# Editing a nanobody against the RCK C-terminal domain of BPP1579

The target was the RCK C-terminal domain of BPP1579, an uncharacterized transporter from Bordetella parapertussis: PNVDDAGLTAFHPFDLRAYRVENPESIGKTVQQFRTRFPQYQVVNVERGDQLLGPSAETVLQQGDVVALGGRLEEMTANMGMLGPE

The starting binder was a 120-residue nanobody: QVQLQESGGGLVQPGGSLRLSCAASGFTEDGSSFYWVRQAPEKGLEWVSTIRESSMKYYYKDSVKGRFTVSRDNAKNTLYLQMNSLKPEDAAQYYCATAKHRHETYFVYRGQGTQVTVSS

Predicted starting complex, target first:
Amino acid sequence: PNVDDAGLTAFHPFDLRAYRVENPESIGKTVQQFRTRFPQYQVVNVERGDQLLGPSAETVLQQGDVVALGGRLEEMTANMGMLGPE
Amino acid sequence: QVQLQESGGGLVQPGGSLRLSCAASGFTEDGSSFYWVRQAPEKGLEWVSTIRESSMKYYYKDSVKGRFTVSRDNAKNTLYLQMNSLKPEDAAQYYCATAKHRHETYFVYRGQGTQVTVSS
């Protein structure tokens, strides 16, 4: 998909990153609650230890979970502390 | 080095079907998780499916459940997304992706995408 003649692309590069859940504001929230609050991000996966929990809306985030998020690169570098460190 | 190549996009009518392919090179299937995501031109990235076949774990976005199915052909190292009962809102550039843990960081590998257009 290419850029129009104004020099802007119709598609932006996306990034996928994994974060450990450590922020108290996210602990105890469901994936759906996270999506509603942060619609600019896509929850692609949740893992707990060796278990693949997936990005199901009903999954409740717990401290130590690893969450894979997708989104535009600039959005991925802003406000990502809402979950925790990479 | 991992490379992913999507193919199989095209133009279909509402209610039609397409099967997308994601050909992978340079990695094994064992324990890997794969993601299908899509992006329409003036819209953000949207998650479609996450799978780990080795664990028989398959997750789909609610709006595509029952219509989309992922499968794998190990001999061809290829993942497929079968899309049935397509709707105009499914039109998008579709990407497959995988993340691998290297050292302390996950790295994302994805292809260039394949276009799906749904119109009457």

The site on the target combined nonpolar strand residues, including F14, L16, A18, V44 and V66, with acidic E47 and a loop carrying D50, L52 and P55. The nanobody met it with its framework and all three complementarity-determining regions (CDRs). Numbering is sequential along each chain and follows no antibody scheme.

All structures and binding effects were computed, and none was tested experimentally. Each variant was made from, and compared with, the best design so far, called the template.

## A99→V

For A99→V, the predicted outcome was a loss of affinity. Alanine at this CDR3 position made no steady contact, and valine only grazed target A18. The binder shifted, and its Y35 left target V44, so the rearrangement may have cost more than valine added.

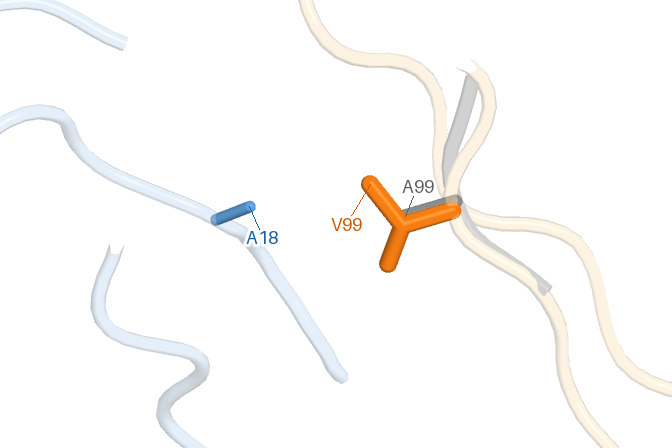
A99→V beside target A18, with the old binder laid onto the new pose, the old side chain gray, the new orange and the target blue. Here and below, any dashes link polar atoms that lie close in one sampled model; the text counts only contacts that most of the models share.

## H101→K

In the H101→K variant, the modeled interaction was strengthened. Neither side chain at this CDR3 position contacted the target steadily, so the contacts did not explain the gain. The variant became the template.

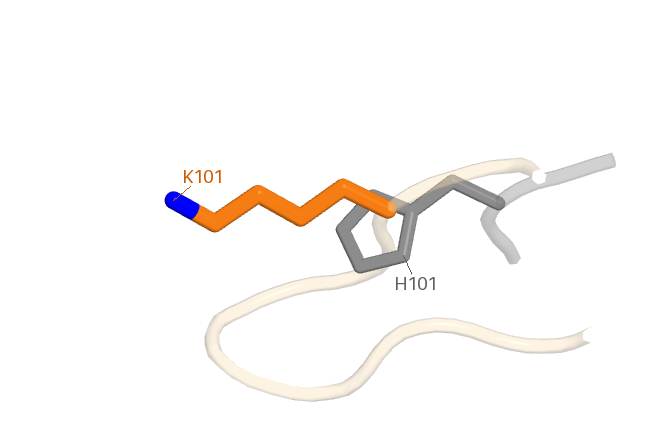
H101→K, with no target residue close enough to draw.

## V108→A

V108→A was predicted to make the binder less potent than the template. In CDR3, valine had rested against target L16 and R17, whereas alanine reached only L16. Removing two methyl groups probably loosened the packing in this pose.

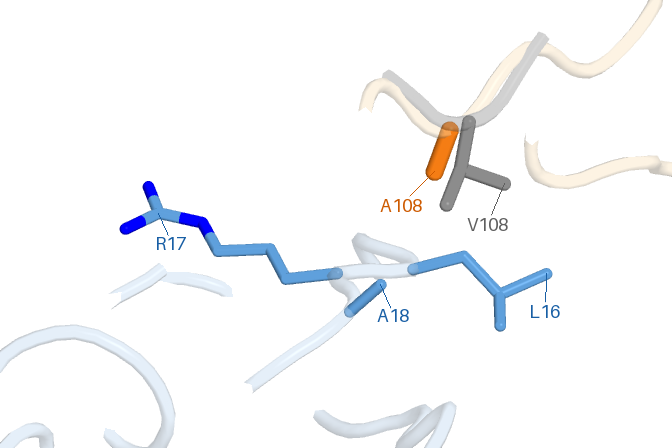
V108→A beside target L16, R17 and A18.

## T105→G and Y106→I

T105→G with Y106→I was a slight gain for predicted binding. Binder position 105 had no steady contact before or after, while isoleucine kept tyrosine's contacts with target A18 and V66. An aliphatic side chain apparently sufficed for this nonpolar patch. Both CDR3 edits were carried forward, their separate contributions unknown.

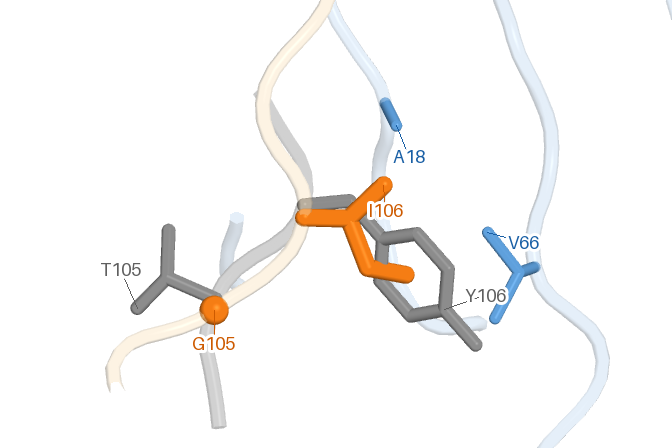
Y106→I and T105→G near target A18 and V66.

## R52→A

With R52→A, the complex was expected to be far less stable. This CDR2 arginine had formed a salt bridge with target E47, hydrogen-bonded to the backbone of D50 and lain against L52. Alanine kept only the last contact, suggesting that arginine's reach and charged tip mattered at this acidic patch.

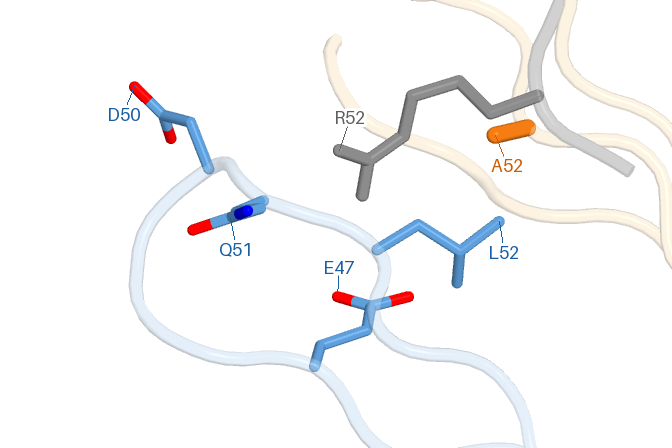
R52→A beside target E47, D50, Q51 and L52.

## S33→R, F34→M, R52→F and K57→N

For S33→R, F34→M, R52→F and K57→N together, predicted affinity fell. In CDR1, R33 replaced serine's hydrogen bond to target E47 with a salt bridge. Binder F52 traded arginine's polar bonds for packing against target N45, L52 and G54. Binder N57 lost touch with target L52, and position 34 remained out of contact. Moving the salt bridge apparently did not offset the other changes.

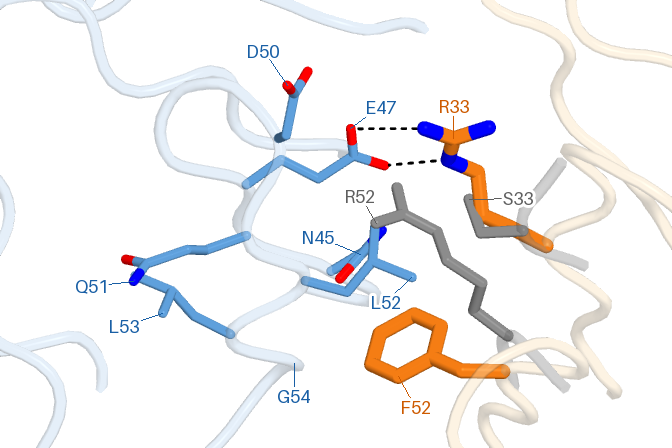
R52→F and S33→R near target N45, E47, L52 and G54.

## K57→T and V108→R

In the variant with K57→T and V108→R, the modeled interaction was weakened. Binder T57 still touched target L52, and R108 gained a salt bridge with target D15. However, binder I106 left target A18 and V66, so the new ion pair may have come at the expense of nonpolar packing.

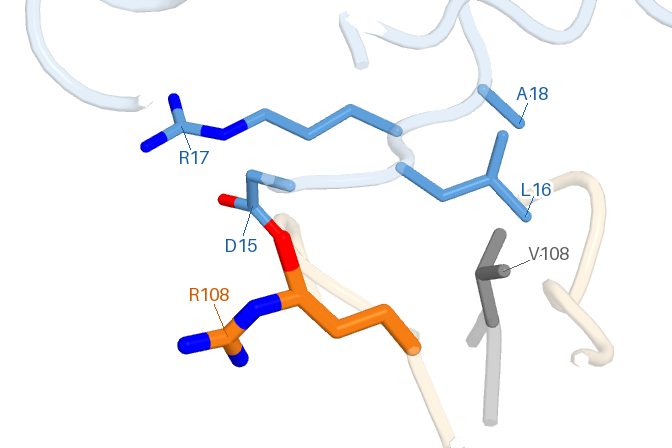
V108→R beside target D15, L16, R17 and A18.

## K57→D and V108→R

K57→D with V108→R was predicted to make the binder far less potent. Binder R108 again paired with target D15 but also approached the like-charged target R17. Binder D57 still touched target L52, bringing a negative charge toward an acidic region. Aspartate in place of threonine was the only sequence difference from the preceding variant, and repulsion at either site could explain the larger loss.

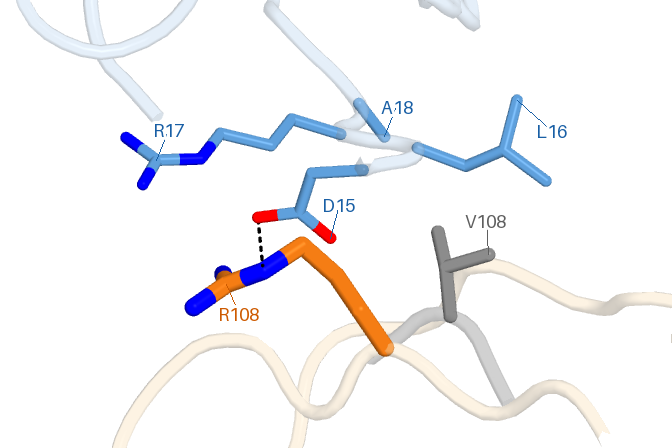
V108→R near target D15, L16, R17 and A18.

## E29→F, R52→Y, H103→G and V108→D

The combination of E29→F, R52→Y, H103→G and V108→D was a large loss for predicted binding. The binder could not be placed reliably, so its new contacts were unknown. Its positions 29 and 103 had made no steady contact. Removing the R52 salt bridge and introducing a charge where valine had met target L16 were thus plausible causes.

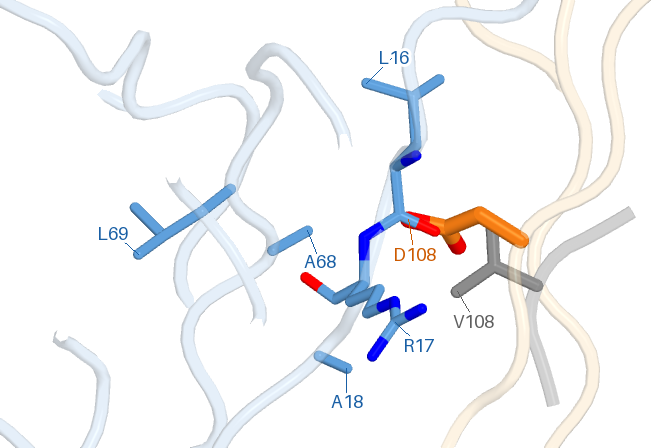
V108→D with target L16, R17, A18, A68 and L69.

## I51→Y and Y59→M

With I51→Y and Y59→M in CDR2, the complex was expected to be far less stable. Binder Y59 had lain along target residues 52 to 55, hydrogen-bonding to the backbone of L52 and L53. Methionine, lacking the ring and hydroxyl, lost those bonds and the P55 contact. Binder position 51 lost only a glancing contact, although its added bulk may also have contributed.

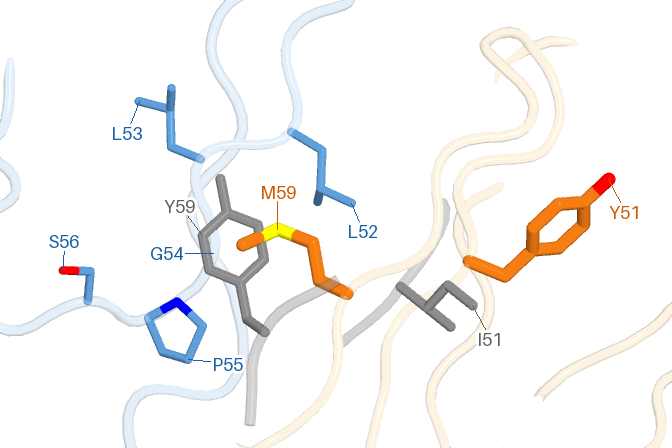
Y59→M and I51→Y beside target L52 through S56.

## S33→W, Y58→K, A99→I and V108→A

For S33→W, Y58→K, A99→I and V108→A together, the predicted outcome was a gain of affinity. Where serine had hydrogen-bonded to target E47, tryptophan's broad ring spread across E47, D50, Q51 and L52. Binder I99 reached target A18, binder A108 touched target L16 and R17, and binder position 58 stayed out of contact.

The pose shifted, with binder R52 now forming its salt bridge to target D50 and binder K101 forming one to target E47. Since V108→A alone had been unfavorable, its cost was probably outweighed or relieved in this arrangement. No single edit could be credited, and all four entered the template.

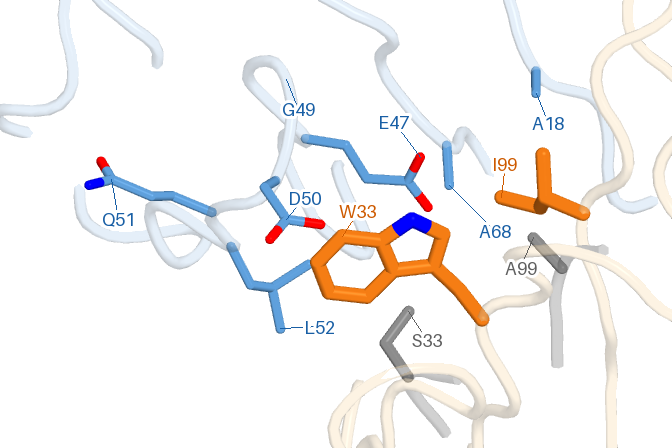
S33→W and A99→I near target A18, E47, D50, Q51 and L52.

## W33→S, R52→Y, K101→L and F107→Y

In the variant with W33→S, R52→Y, K101→L and F107→Y, the modeled interaction was weakened. Serine regained its hydrogen bond to target E47 but gave up tryptophan's broad packing. Binder Y52 and L101 still touched the target, while position 107 remained out of contact. Losing the salt bridges to target D50 and E47 probably added to the cost.

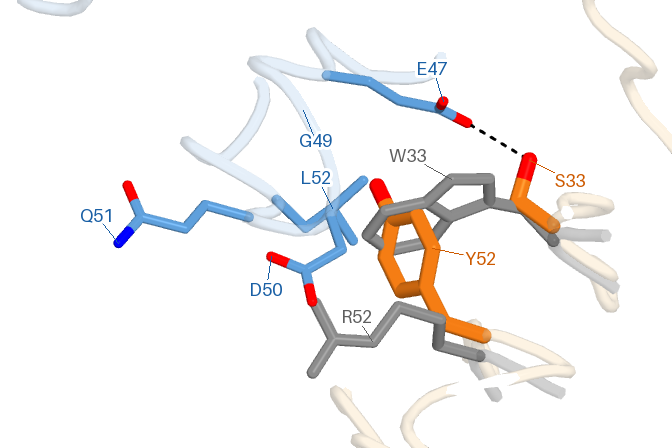
W33→S and R52→Y beside target E47 and G49 through L52.

## I106→M

I106→M was predicted to make the binder less potent. Methionine kept isoleucine's contacts with target A18, R20, V66 and E86 and added Y19, so the local contacts did not explain the loss. Immobilizing a more flexible side chain may have cost more, and elsewhere binder L45 left target V44.

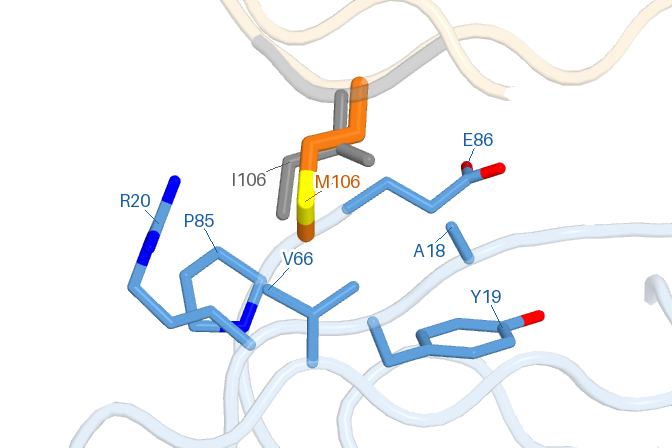
I106→M beside target A18, Y19, R20, V66 and E86.

## W33→Y, R52→Y, Y59→I and A108→Y

Together, W33→Y, R52→Y, Y59→I and A108→Y were a large loss for predicted binding. In a shifted pose, binder Y33 and Y52 hydrogen-bonded to target E47, and binder Y108 to target D15 and the L16 backbone. Binder I59 still touched target L52. The new bonds apparently could not replace tryptophan's coverage of the loop and the salt bridge to target D50.

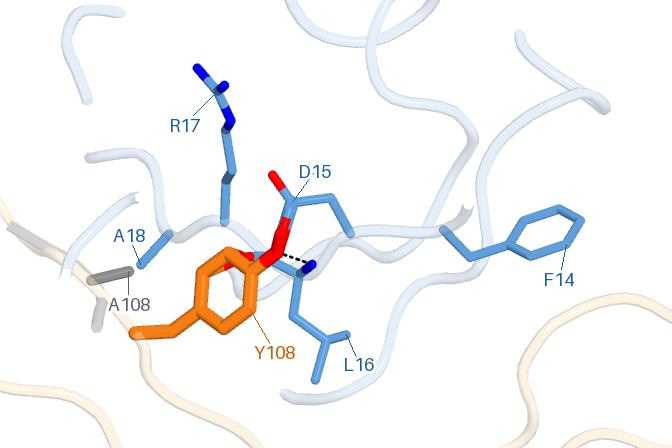
A108→Y beside target F14 through A18.

## Y59→Q, I99→Y, K101→V and A108→I

With Y59→Q, I99→Y, K101→V and A108→I, the complex was expected to be far less stable. Binder Q59 and I108 kept their predecessors' partners, while Y99 added contact with target V66 and a hydrogen bond to E47. Valine, however, lost lysine's salt bridge to target E47, and binder W33 withdrew from target D50 and Q51. These losses probably outweighed the additions.

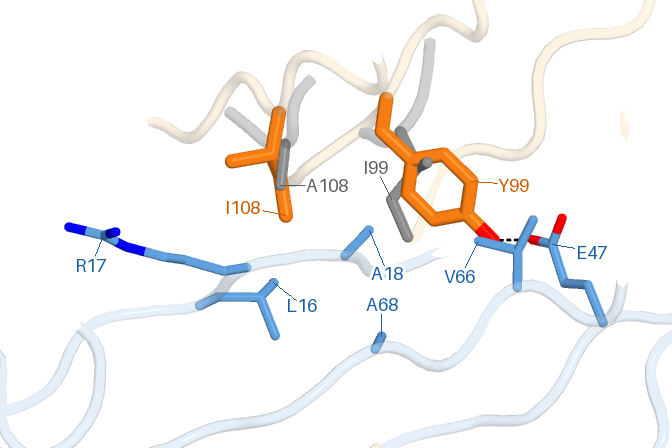
I99→Y and A108→I near target L16, R17, A18, E47 and V66.

## R52→A, S54→Y, Y59→W and A108→L

For R52→A, S54→Y, Y59→W and A108→L, the predicted outcome was a large loss of affinity. Binder W59 reached beyond target L52 to G54 and P55, leucine kept alanine's partners, and binder Y54 found no steady contact. The pose shifted and the salt bridge to target D50 disappeared, consistent with the earlier cost of R52→A alone.

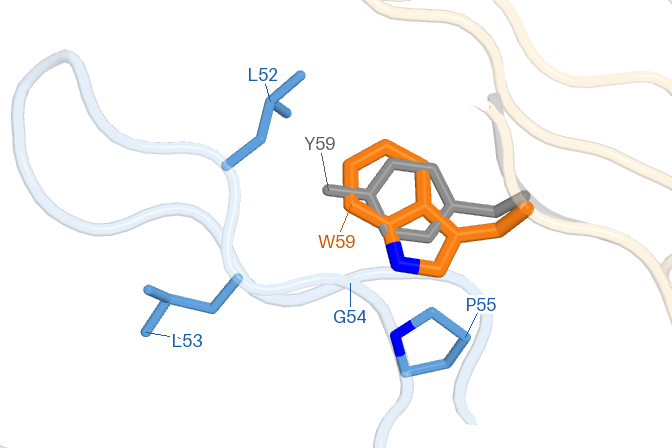
Y59→W beside target L52 through P55, with the old binder laid onto the new pose.

## T50→V

In the T50→V variant, the modeled interaction was greatly weakened. Both side chains at this CDR2 position touched target L52, so direct contacts did not explain the result. Replacing a hydroxyl with a methyl group may have disturbed the neighboring framework: binder L45 lost its backbone hydrogen bond to target Q42, and binder W47 left target V44.

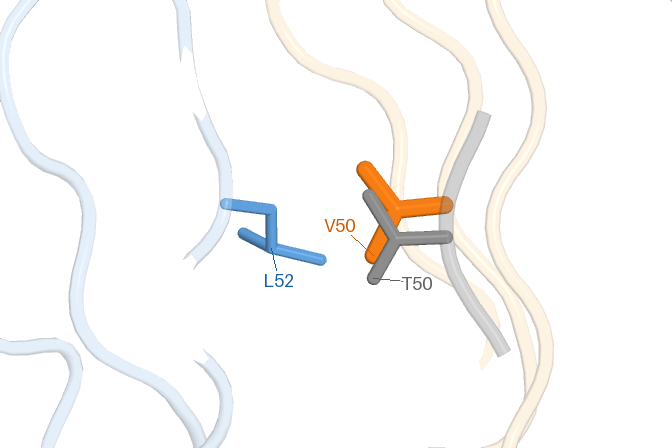
T50→V beside target L52.

## R52→F, S54→D, K101→R and H103→D

R52→F, S54→D, K101→R and H103→D were together predicted to make the binder less potent. Binder R101 preserved lysine's salt bridge to target E47 and its contact with V66, but phenylalanine and both aspartates made no steady contact. Losing the bridge to target D50 and adding negative charge near an acidic surface were plausible causes.

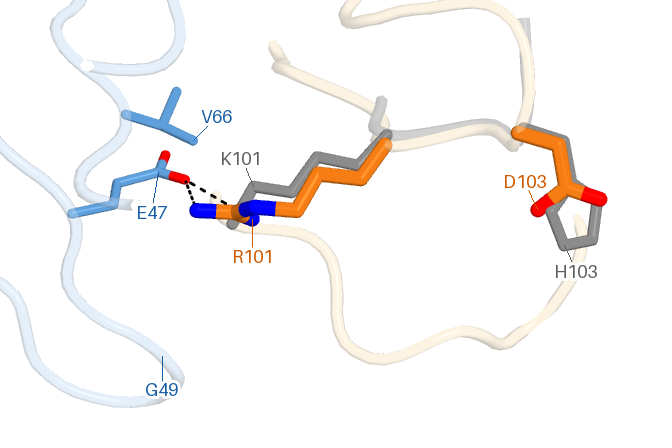
K101→R and H103→D near target E47, G49 and V66.

## The resulting design

The best design carried S33→W, Y58→K, A99→I, H101→K, T105→G, Y106→I and V108→A. It had a confidently modeled interface and was predicted to bind far better than the start.

Final sequence: QVQLQESGGGLVQPGGSLRLSCAASGFTEDGSWFYWVRQAPEKGLEWVSTIRESSMKKYYKDSVKGRFTVSRDNAKNTLYLQMNSLKPEDAAQYYCATIKKRHEGIFAYRGQGTQVTVSS

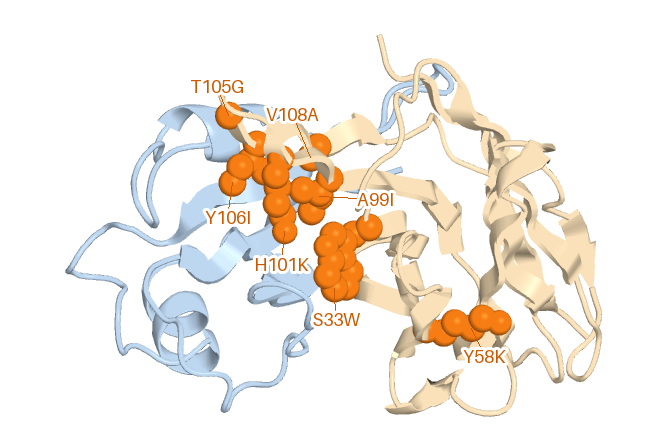
The final complex, with the target pale blue, the binder pale orange and side chains that differ from the start as orange spheres.

## What the target wants from a binder

The predictions favored long, positive side chains at binder positions 52 and 101, facing target D50 and E47, and a broad aromatic ring at 33 over the adjoining loop. Isoleucines at binder positions 99 and 106 covered the patch around target A18 and V66. The evidence for 33, 99 and 106 came mainly from combined edits. The binder's unchanged Y35 hydrogen-bonded to target E47, its T50 and Y59 met target L52, and its framework residues L45, W47, Y95 and R110 covered target F14, V44 and P55.

The predictions disfavored every variant that replaced binder R52 or Y59, as well as valine at 50 and methionine at 106. At binder position 108, charged residues and those larger than valine appeared only in losing combinations, and alanine was retained only alongside other edits. Overall, they favored preserving both the salt bridges and the nonpolar packing, since new contacts often failed to compensate for losing either.